# Shaping a minibinder for a bacterial peptidase-family domain

One arginine stands apart at this site: it is the only contacted target residue in a helix, while its neighbors lie in strands and loops. The target is a peptidase S24/S26A/S26B/S26C domain-containing protein from Pseudomonadota, and the binder has 73 residues. All structures and binding outcomes here are predicted, not measured.

Target sequence: MTGNQEHAEIKSCAEAEPYALRVIGDSMAPEFLEGHILIVDPAMPPQHGAYVIIDYQGETTFRQFILENGRKFLKALNSAYPVVELVENYSMRGVVVQRASRRRKDHKHYY

Starting binder: QLFADGDEVRLDDEGWRAQVFILDDRRVNIVFEHENDPGISSFPVRLDDRNDQGRLSERELRRAFREFLRRRQ

That arginine, target R104, meets binder D5 and D7. Nearby, binder F21 rests against target I39 and A100, binder I40 lies along target A20 to R22, and binder E33 pairs with target R22 and R102. Every change is made in the binder, and each mutant is built from the running best, initially the starting design.

## 1. E8R and Q19Y

After E8R and Q19Y, the binder is predicted to match the running best in affinity. On the first strand, R8 gains hydrogen bonds to the backbone of target S101 and R102 but brings positive charge near target R104. Position 19 trades its bond to target S101 for packing against target I37. Gains and costs may cancel, and neither change is kept.

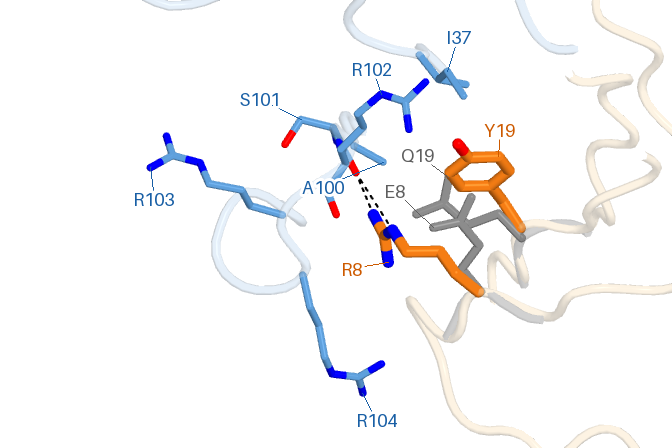
E8R and Q19Y near target I37, S101, R102 and R104, with old side chains gray, new ones orange and target residues blue. Here and below, any dashes link polar atoms that lie close in one sampled model; some don't hold up in repeat predictions, and the text doesn't count them.

## 2. A4L, E33D and S42A

Relative to the running best, A4L, E33D and S42A weaken the predicted interaction. No reliable pose emerges. Aspartate may be too short to preserve E33's salt bridges, while alanine removes a hydroxyl beside target Y19 and A20. Binder A4 has no steady contact to lose.

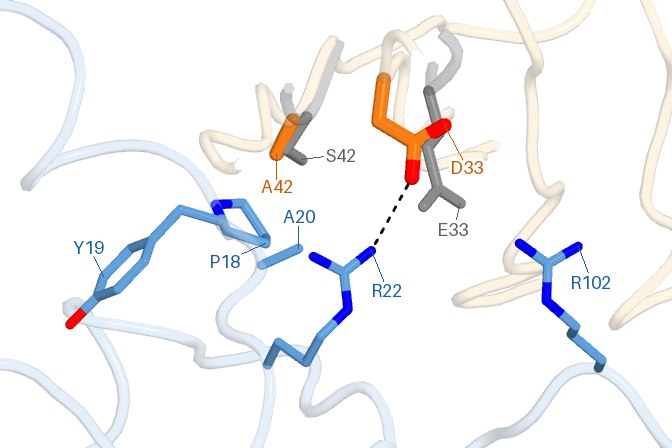
S42A and E33D near target Y19, A20, R22 and R102.

## 3. E33Q and S42Y

Together, E33Q and S42Y destabilize the modelled complex. The binder's placement becomes uncertain. Glutamine keeps glutamate's reach but lacks the charge that complements the target's arginines, and tyrosine may crowd the fourth strand against target A20.

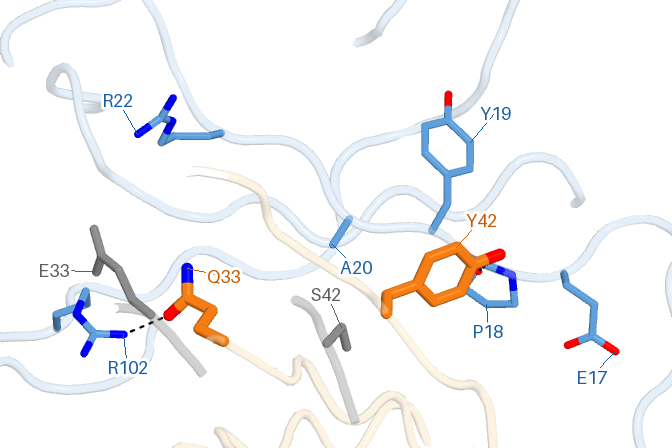
S42Y and E33Q near target Y19, A20, R22 and R102.

## 4. D5N, G39S and D49E

After D5N, G39S and D49E, the binder shows a predicted gain in affinity. Loop residue 5, now neutral, keeps its hydrogen bonds to target R104 and H109 and exchanges target H107 for Q98. Binder F21 and L23 pick up target I37 and I39, respectively, though F21 leaves target Q98 and H107.

Positions 39 and 49 make no steady contact, but indirect effects are possible, so no single change earns the credit. This mutant becomes the running best.

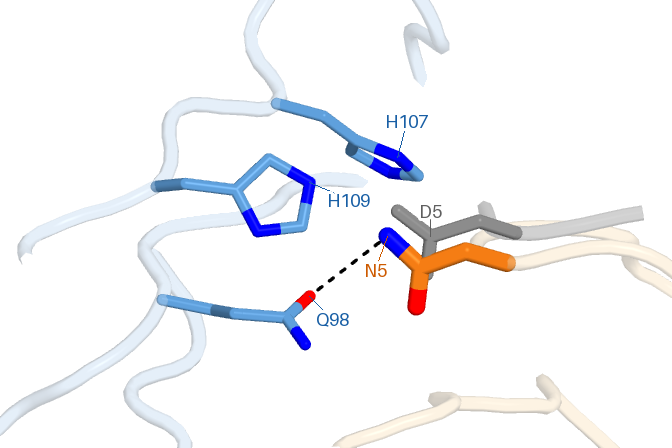
D5N near target Q98, H107 and H109.

## 5. N5D, S42Q and L56I

Relative to the running best, N5D, S42Q and L56I make the computed interaction weaker. No dependable pose results. Binder S42 now hydrogen-bonds to the backbone of target A20, a close approach that glutamine may be too long to copy. N5D restores a residue seen in a bound pose, and L56 lies outside the interface.

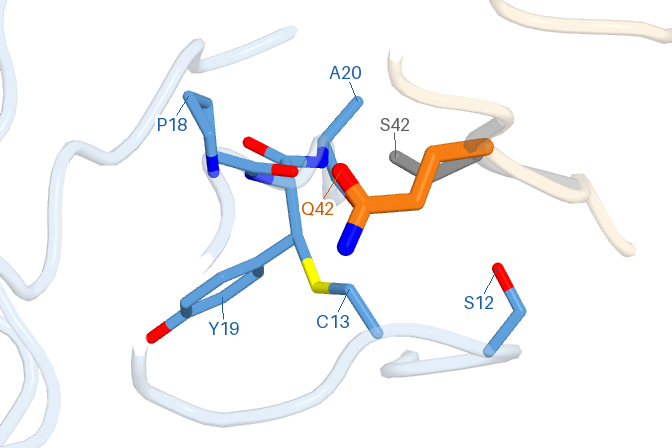
S42Q, overlaid on the earlier pose, near target P18, Y19 and A20.

## 6. D7P, L23A and S41R

The combination of D7P, L23A and S41R greatly destabilizes the predicted complex. With the pose unresolved, several causes are plausible. Proline removes the charge paired with target R104 and may distort the first strand. Alanine shortens the loop side chain covering target P18 and I39. Binder S41 has no regular partner.

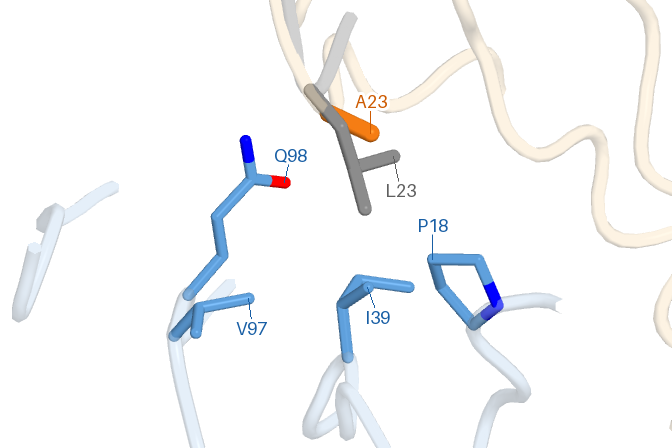
L23A near target P18 and I39.

## 7. R27H and E33Y

After R27H and E33Y, a large loss in affinity is expected. The model cannot place the binder with confidence. Both changes remove third-strand charges, one paired with target D41 and the other with target R22 and R102. Neither ring is likely to replace a salt bridge.

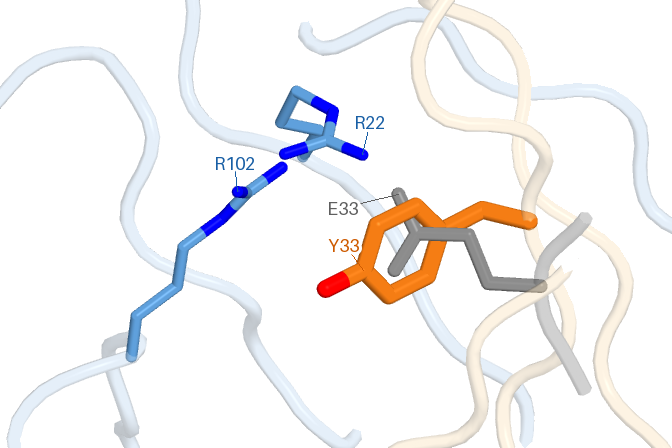
E33Y near target R22 and R102.

## 8. E33W and I40L

Relative to the running best, E33W and I40L make the predicted interaction much weaker. Again the pose is uncertain. Tryptophan offers the target's arginines bulk without negative charge. Leucine is the milder change, staying hydrophobic in the loop beside target A20 and L21.

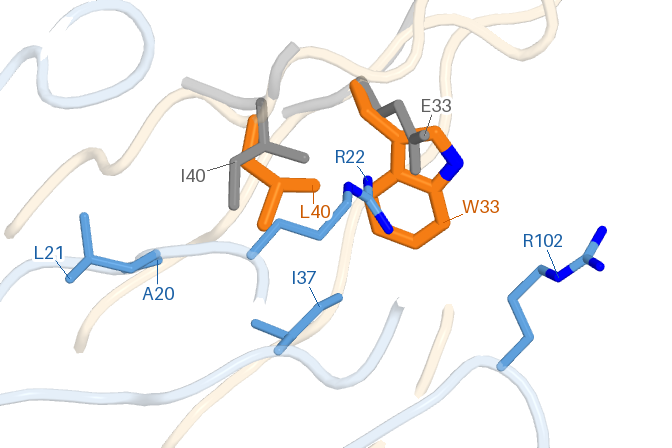
I40L and E33W near target A20, L21, R22 and R102.

## 9. F21L and P44R

Pairing F21L with P44R strongly destabilizes the modelled complex. No clear binding mode remains. On the second strand, leucine probably covers target I37, I39 and A100 less fully than a flat ring. Arginine could pair with target E17, but it displaces the rigid proline resting there.

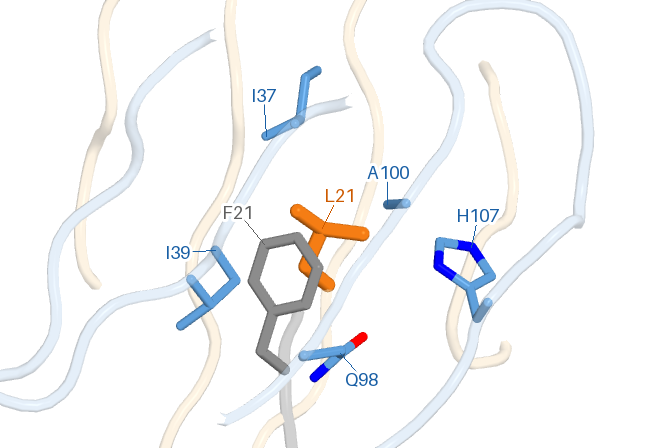
F21L near target I37, I39 and A100.

## 10. F21H and L23E

After F21H and L23E, predicted affinity falls sharply. The binder finds no convincing position. Both changes put polar groups against the hydrophobic surface around target I39, where shedding water is probably costly.

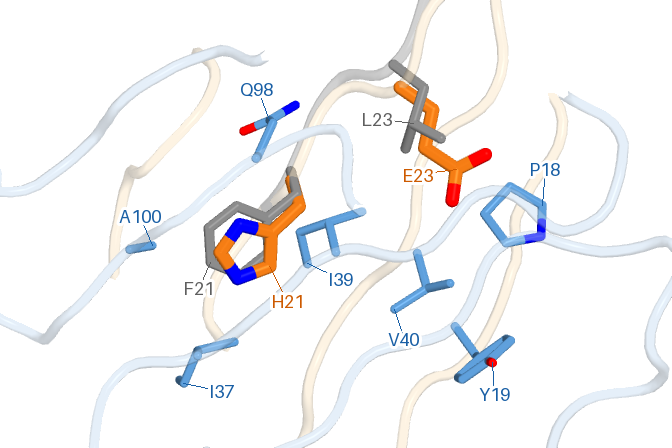
F21H and L23E, overlaid on the earlier pose, near target P18, I37, I39 and A100.

## 11. I40L and R46W

Relative to the running best, I40L and R46W weaken the computed interaction. L40 retains target A20 and L21 and adds R22 and I37, but W46 gives up the fourth strand's salt bridge to target E17. Binder L23 and S42 also lose some packing. The missing charge pair is a plausible cause, although leucine is not tested alone.

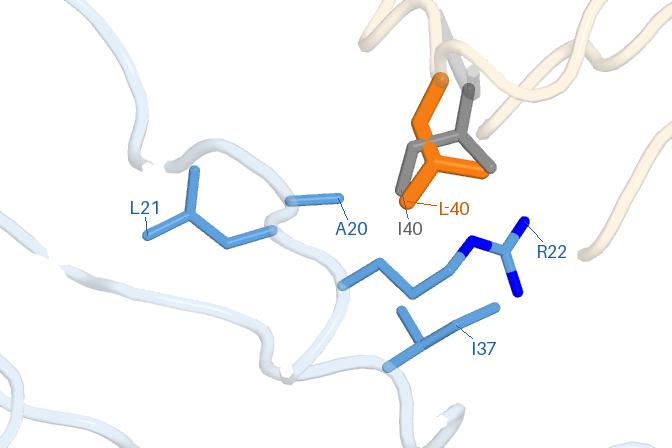
I40L near target A20, L21, R22 and I37.

## 12. F21Y, N29Y and I40A

Together, F21Y, N29Y and I40A destabilize the predicted complex. The pose shifts, and binder N5 switches hydrogen-bond partners. On the third strand, Y29 replaces a bond to the backbone of target P18 with packing on target P18, Y19 and I39. However, Y21 loses target I39, and A40 leaves target A20 and L21. Those losses may outweigh the new packing.

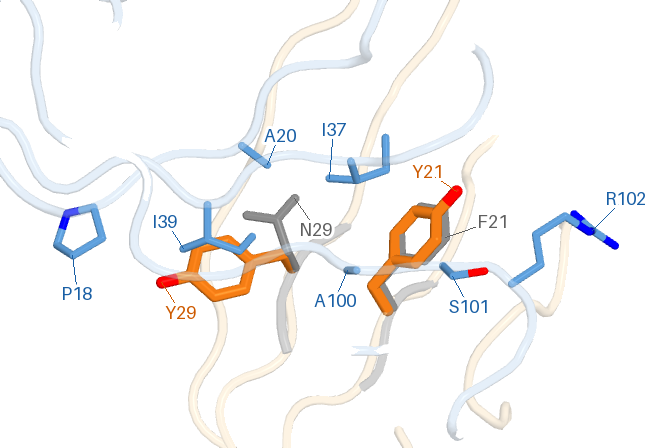
F21Y and N29Y near target P18, I37, I39 and A100, with the old binder overlaid on the new pose.

## 13. A4Q, E33D and S42W

After A4Q, E33D and S42W, the binder shows a large predicted loss in affinity. No trustworthy pose is found. The acid at position 33 is shortened again, and tryptophan may not fit where serine approaches the target backbone. Binder A4 only grazes target R104.

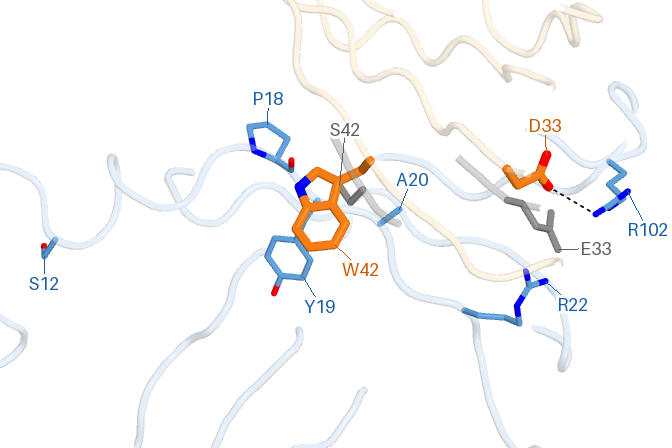
S42W and E33D near target Y19, A20, R22 and R102.

## 14. R17H, F21L and E33D

Relative to the running best, R17H, F21L and E33D make the modelled interaction far weaker. The pose is again unresolved. Histidine should ease repulsion from target R102, but any relief seems too small to offset a lost aromatic ring and a shorter acid.

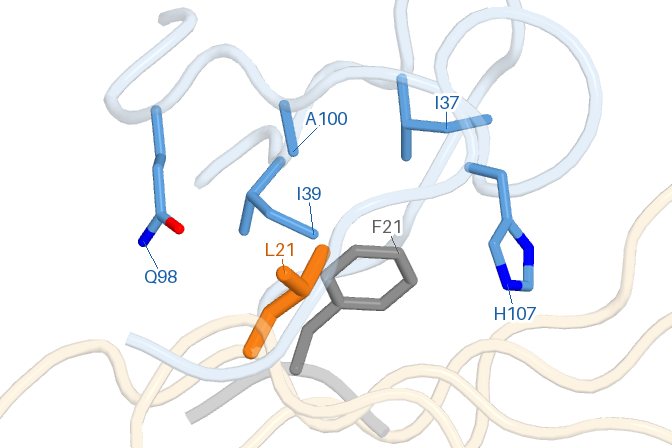
F21L near target I37, I39 and A100.

## 15. L23T and I40F

Combining L23T and I40F greatly destabilizes the computed complex. No pose is convincing. Threonine offers less hydrophobic surface to target P18 and I39, while phenylalanine may be too bulky beside target A20 and L21.

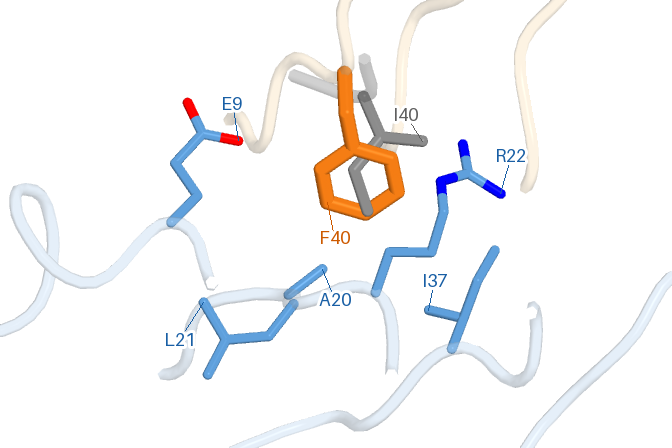
I40F near target A20, L21, R22 and I37.

## 16. N5D and N29L

After N5D and N29L, the binder shows a large predicted gain in affinity. L29 gives up asparagine's hydrogen bond to target P18 and packs against target P18, Y19, A20 and I39. D5 keeps its bonds to target R104 and H109 but loses target Q98. Binder F21 returns to target Q98 and H107, leaving I37.

Since D5 merely restores the starting residue, leucine on this largely nonpolar patch is the likelier cause, though it is not isolated. Both changes enter the running best.

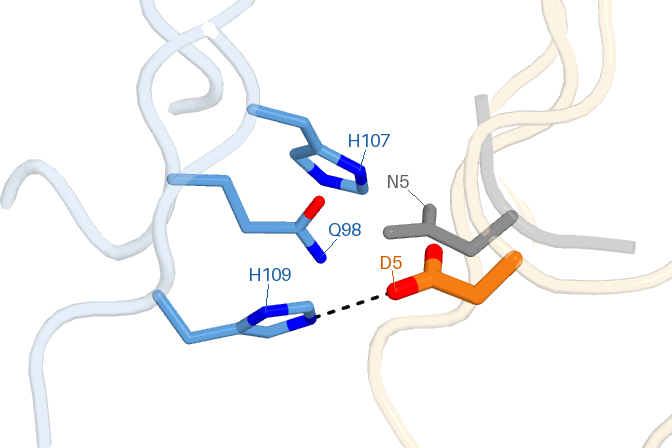
N5D near target Q98, H107 and H109.

## 17. L2E, R26D and D52R

Relative to the running best, L2E, R26D and D52R leave the predicted interaction about as strong. These loop positions make no steady target contact before or after, which probably explains their tolerance of new charges. The changes are not kept.

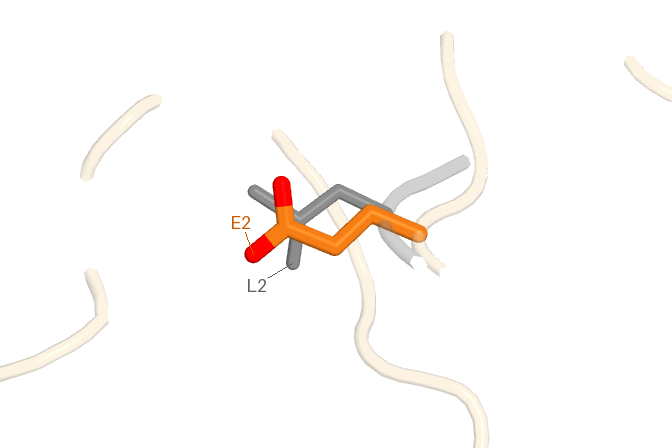
L2E, with no target residue close enough to be drawn.

## What the target wants

Mutant 16 is the best overall, predicted to bind far more strongly than the start. It differs from the start by N29L, G39S and D49E.

Final binder: QLFADGDEVRLDDEGWRAQVFILDDRRVLIVFEHENDPSISSFPVRLDERNDQGRLSERELRRAFREFLRRRQ

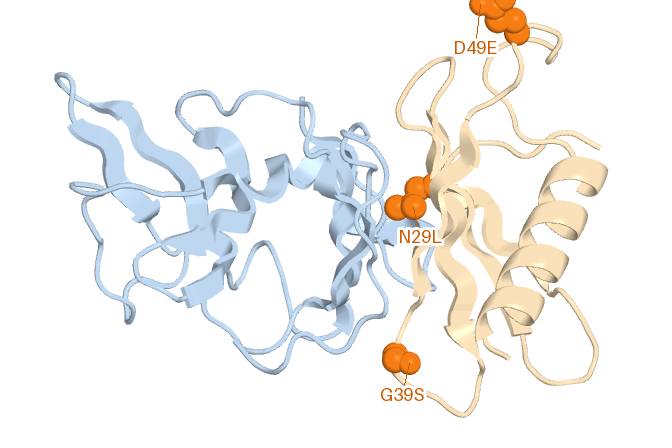
The final complex, with the target pale blue, the binder pale orange and side chains that differ from the start as orange spheres.

Because changes come in groups, each positional preference is an inference. The predictions favor a hydrophobic center: binder F21 against target I39 and A100, L23 and L29 over target P18, and I40 beside target A20 and L21.

Around it, they favor complementary charges, with binder D7 facing target R104, E33 facing R22, R27 facing D41 and R46 facing E17. Binder position 5 accommodates aspartate or asparagine for hydrogen bonding, and position 42 suits a small serine that can reach the target backbone.

They argue against shortening or neutralizing binder E33, enlarging S42, or putting smaller or more polar side chains at binder positions 21 and 23.